Student: The target is glutathione S-transferase from Gammaproteobacteria, with the sequence: MELTLYGAIISPFVRKVRLFMLEKGFEYQFEQILPRQVPEWYWKISPLGRIPGLKDGEQSFADSSVICHYLEDKYPSKSNLCGETPLERARISWFEKYADYEIAPLATFTVFFNRVLARPMGLEVNQAAIDSALNKLPKHWDYLEQQLEGKQYLVANRLTLADLALVTHWVNFAYGGEQLDAERWPNLVAHKERVLGRDSAKALLVEEAAFMQKMAASN

The starting minibinder is: SRPEELLKLLRANSNDREVVFALMQNLAAAVAKEKGKTSPADKDRAQDLAKEGLRSGMTPDEFLERVS

Tutor: All the structures and outcomes here come from computed models of the interface, not from measurements.

Student: The first candidate combines E5R and Q47N. Binder E5, in helix 1, has no steady target contact. Q47, in helix 3, lies against target L106 and K136 and hydrogen-bonds to S132, K136 and the A129 backbone. What happens?

Tutor: The modelled interface is essentially unchanged, so the start remains the working design. R5 makes no lasting contact, N47 keeps only the S132 bond, and binder D44 stops resting on target K136. The contacts don't explain why these losses cost so little.

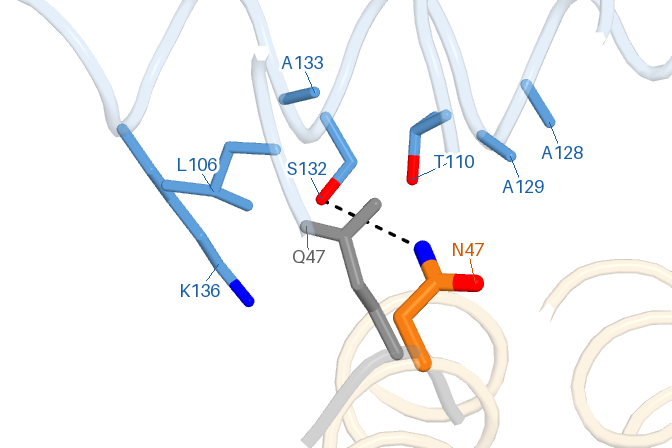
Q47N near target L106, A129, S132 and K136, with the old side chain gray, the new one orange and target residues blue. Here and below, any dashes link polar atoms that lie close in one sampled model; the discussion ignores those that don't recur across predictions.

Student: F21, in binder helix 2, sits against target P105 and F109. What about F21Q?

Tutor: It is computed to be neutral and isn't kept. Glutamine touches both residues and hydrogen-bonds to target T110 and the P105 backbone, while binder R55 leaves target Y101. The new bonds may compensate for the lost ring.

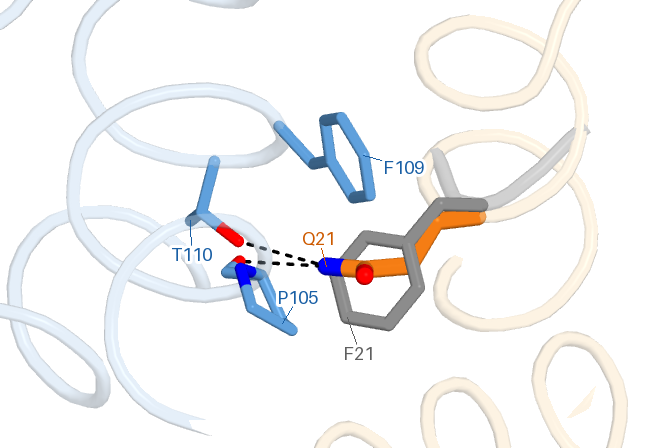
F21Q beside target P105, F109 and T110.

Student: And F21T with D44L? Binder D44, in helix 3, hydrogen-bonds to target S132 and leans on K136.

Tutor: This is a far poorer predicted binder, with no reliable placement on the target. Threonine may be too short to replace the ring, and leucine's side chain cannot hydrogen-bond, but their effects can't be separated.

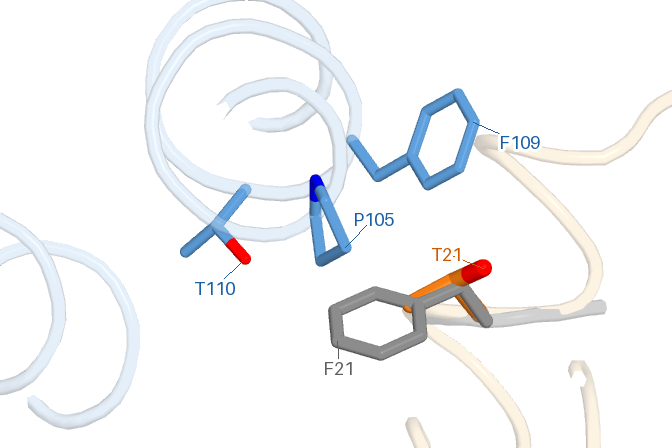
F21T laid onto the earlier design's pose, with target P105, F109 and T110.

Student: Binder A12, in helix 1, makes no consistent contact with the target. What does A12E do?

Tutor: The modelled interface improves, and A12E enters the working design. Glutamate has no steady partner on the target either, so direct contacts don't account for the gain.

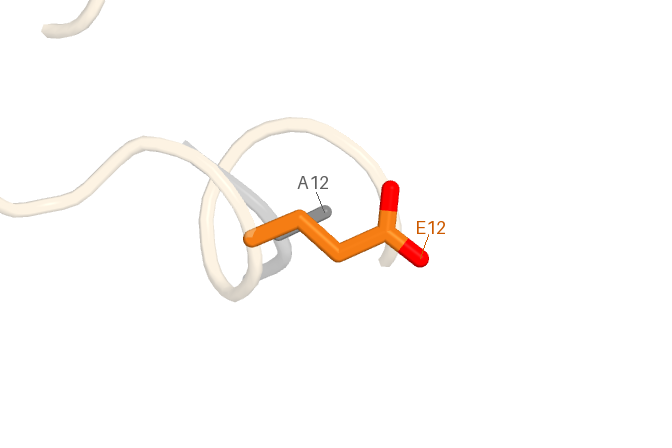
A12E, with no target residue close enough to be drawn.

Student: N15, in a binder loop, hydrogen-bonds to the backbone of target P35 and G49 and touches W43 and G49. How does N15D fare?

Tutor: The modelled interaction gets much weaker, and no dependable bound arrangement emerges. Aspartate is about the same size but replaces the amide with a negative charge. It probably fails because its side chain cannot donate hydrogen bonds to backbone carbonyls.

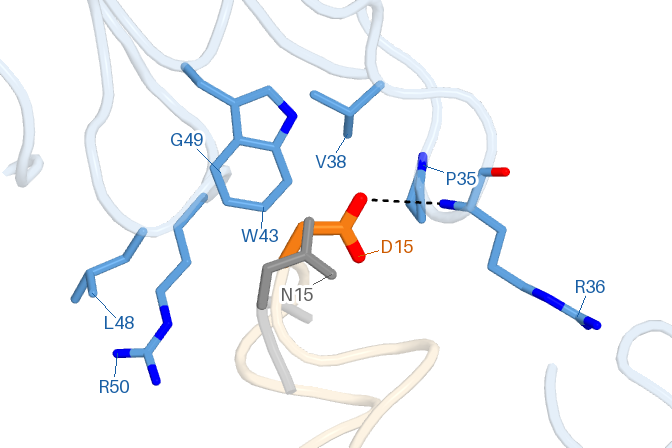
N15D among target P35, W43, G49 and R50.

Student: Its loop neighbor D16 rests on target P35. What about D16P?

Tutor: That is computed to be strongly unfavorable, and the binder's position becomes uncertain. Proline restricts the backbone and removes its amide hydrogen, so it may distort the loop that presents N15.

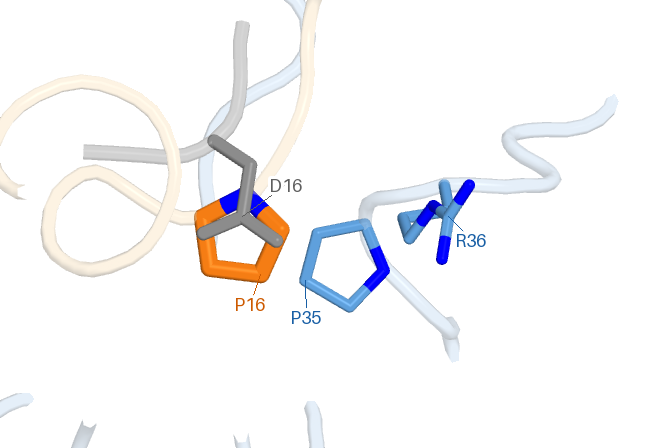
D16P laid onto the earlier design's pose, beside target P35 and R36.

Student: Suppose Q47N is made alone. In the working design, Q47 touches target L106 and bonds to S132, K136 and the A129 backbone.

Tutor: The modelled interface deteriorates, so Q47 stays. Asparagine touches A129 but bonds only to S132, and binder D44 loses its contacts with target K136. The shorter side chain probably cannot span all of glutamine's partners. Why it was tolerated alongside E5R, before A12E, is unclear.

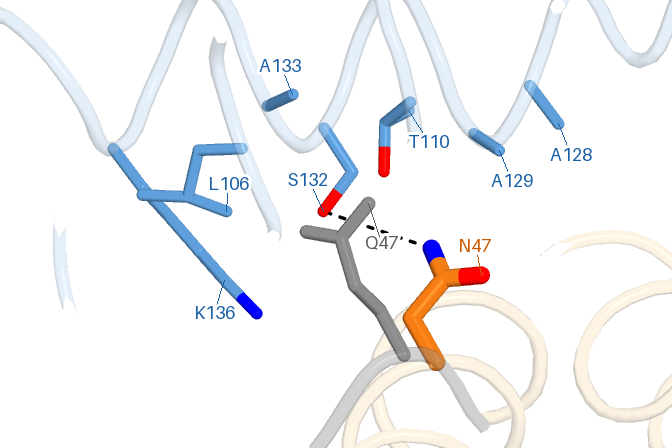
Q47N with target L106, A129, S132 and K136.

Student: Binder D48, in helix 3, forms a salt bridge with target K136. What follows from D48Y?

Tutor: Predicted binding holds level, and D48 is retained. Tyrosine finds no steady contact, and binder Q47 comes off target L106. Binder D44 trades its earlier contacts with K136 for a salt bridge, which may make up for the missing one.

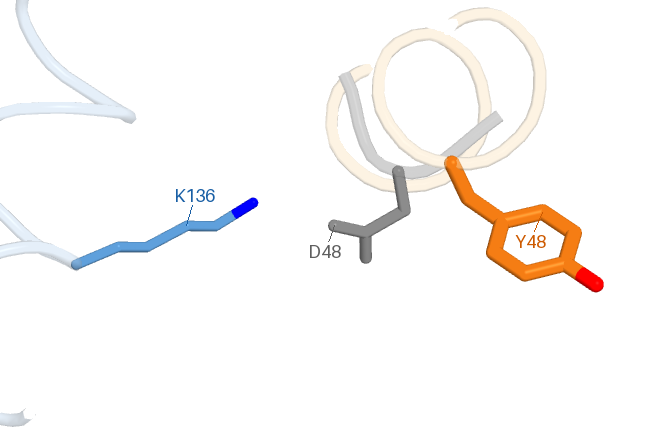
D48Y near target K136.

Student: V19, in binder helix 2, lies against target F113 and M121. How about V19F?

Tutor: The modelled interaction is about as strong as before, so the working design stands. Phenylalanine keeps both contacts and also reaches target R36 and L123. Touching more of the target here apparently brings no net benefit.

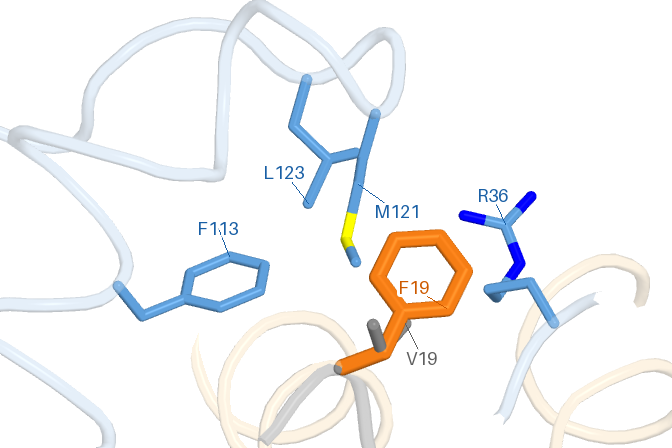
V19F among target R36, F113, M121 and L123.

Student: Back at binder N15, with its bonds to the backbone of target P35 and G49, what does N15Y do?

Tutor: It gives a much poorer predicted binder, with no trustworthy docked position. A bulky ring probably cannot reproduce the small amide's bonds. Together with N15D, this suggests that both size and hydrogen-bonding chemistry matter.

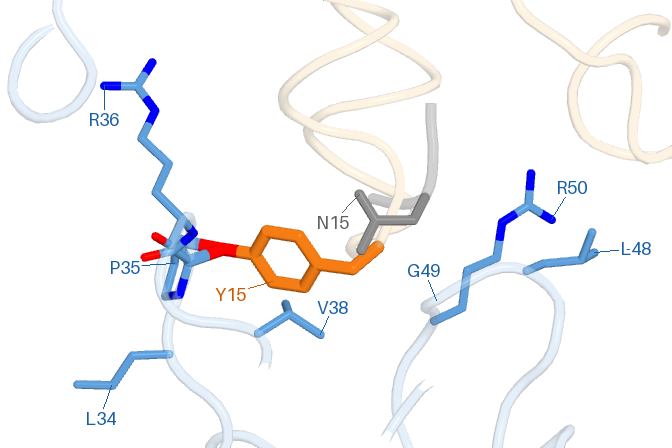
N15Y near target P35, R36, G49 and R50.

Student: Another candidate pairs R17V with F21A, both in binder helix 2. R17 touches target F13 and R50, close to the latter's positive charge, and F21 covers target P105 and F109. What is the result?

Tutor: The modelled interface deteriorates sharply, leaving no pose reliable enough to read contacts from. Shrinking both side chains may lose more packing than any relief of repulsion repays, though neither mutation can be blamed alone.

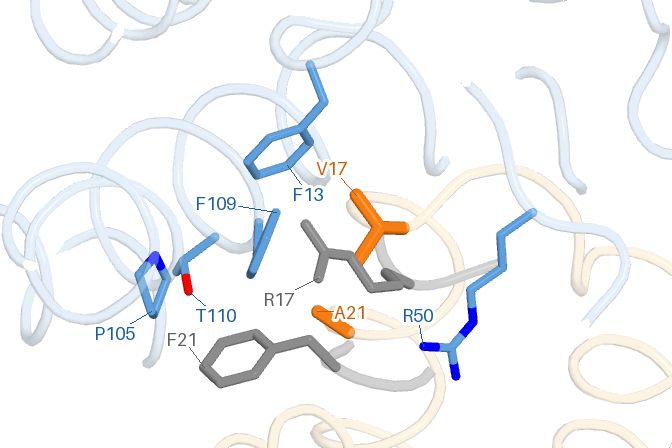
R17V and F21A with target F13, R50, P105 and F109.

Student: What about E18M with V19S, in the same helix? Binder E18 rests on target F109 and F113, and V19 on F113 and M121.

Tutor: The pair is computed to be favorable, and both join the working design. M18 nestles against target T108, F109, F112 and F113, while S19 only grazes F113 and M121. Flexible, nonpolar methionine plausibly suits this aromatic patch better than charged glutamate, but no candidate isolates either mutation.

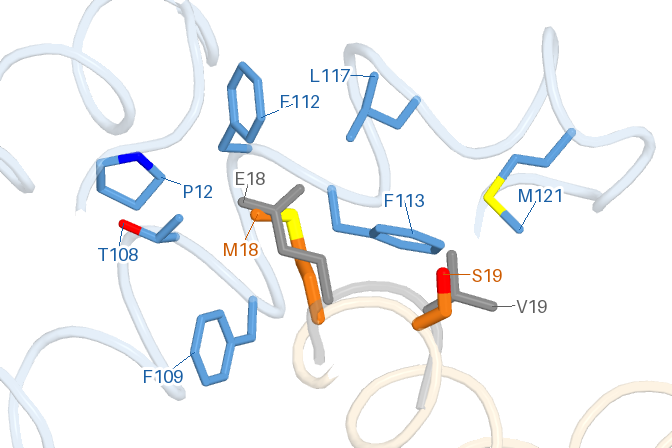
E18M and V19S with target T108, F109, F112, F113 and M121.

Student: Binder K43, in helix 3, touches target A128. What happens with K43A?

Tutor: The modelled interaction gets much stronger, and the mutation is carried forward. Alanine still meets A128, and binder Q25 gains a hydrogen bond to target T110. Removing a long, charged side chain may let the helices settle more snugly against the target.

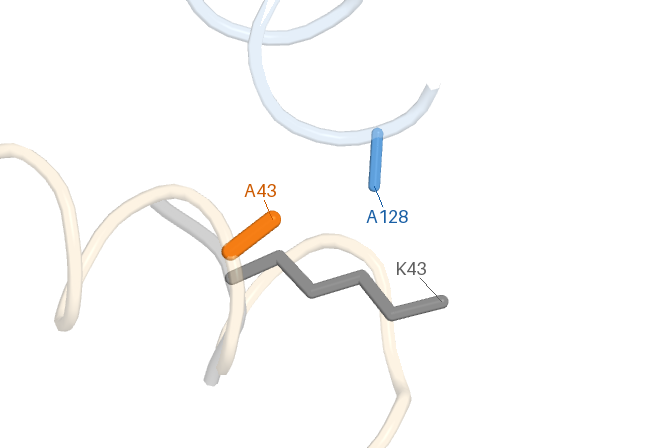
K43A beside target A128.

Student: How do N15Q and R17A do together? Binder N15 bonds to the backbone of target P35 and G49, while R17 lies against the like-charged target R50.

Tutor: They are computed to be highly unfavorable. Q15 touches P35 and forms a backbone-to-backbone bond with target I51, but asparagine's bonds are gone. A17 meets target F109, binder M18 loses target P12 and gains L117, and binder Q47 loses its bonds to target A129 and S132. Such distant changes suggest that the whole binder shifts, and either mutation could be responsible.

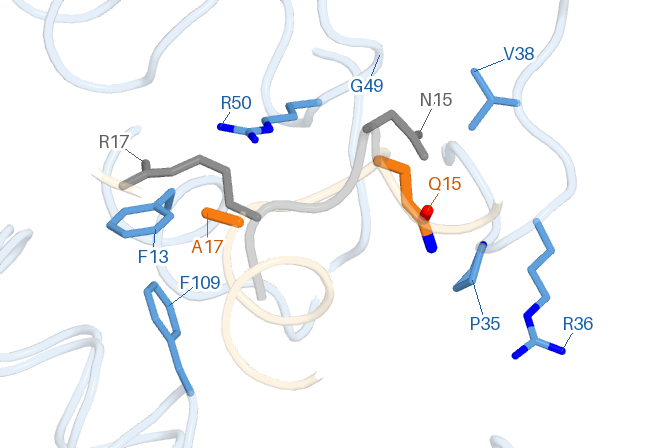
N15Q and R17A, with the old binder laid onto the new pose, near target P35, G49, R50 and F109.

Student: And L9Y with Q47K? Binder L9, in helix 1, touches target L123. Q47 lies against target L106 and K136 and bonds to A129, S132 and K136.

Tutor: This is a poorer predicted binder, so neither is kept. Y9 still touches L123 and bonds to the backbone of target M121 and G122, and binder S1 gains a backbone hydrogen bond to target E124. K47 rests on L106, S132 and K136 without glutamine's hydrogen bonds, and binder D48 loses its salt bridge. Those losses, plus a positive charge beside K136, may outweigh the gains, though L9Y is never tested alone.

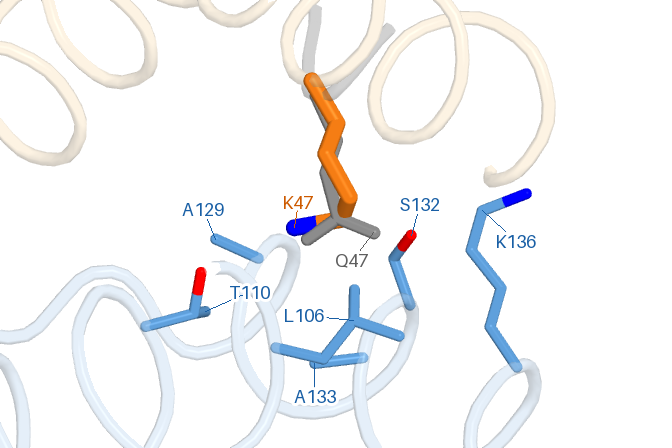
Q47K with target L106, A129, S132 and K136.

Student: Which design comes out best overall?

Tutor: The one carrying A12E, E18M, V19S and K43A, a far better predicted binder than the start, with a confidently modelled interface: SRPEELLKLLRENSNDRMSVFALMQNLAAAVAKEKGKTSPADADRAQDLAKEGLRSGMTPDEFLERVS

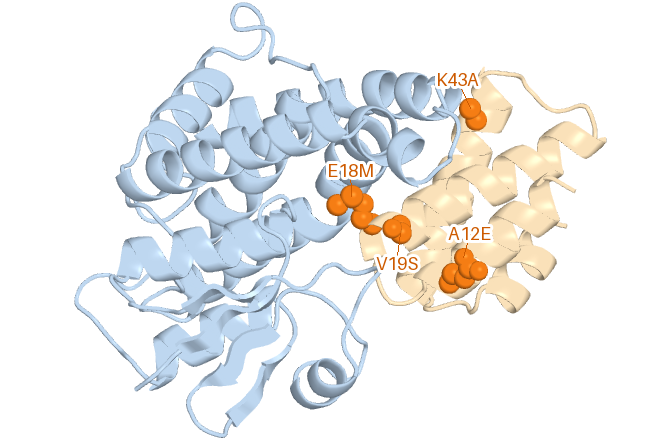
The whole final complex, with the target pale blue, the binder pale orange and side chains that differ from the start as orange spheres.

Student: So what does this target want from a binder?

Tutor: The predictions favor uncharged side chains over the target's patch around F109 and F113. Binder M18, introduced together with S19, lies there beside F21, where glutamine is also tolerated. Two amides appear to anchor the flanks: N15 on the backbone of target P35 and G49, and Q47 reaching target A129, S132 and K136. Facing target A128, alanine is much preferred to lysine at binder position 43. Salt bridges link binder K51 and R55 to target E102, and D48 to K136, though that last one seems replaceable.

The models disfavor replacing N15, putting proline at 16, and shortening Q47 on its own. They also disfavor the combinations that put lysine at 47, shrink R17, or reduce F21 to threonine or alanine. Extra aromatic bulk at 19 or 48 brings no predicted gain.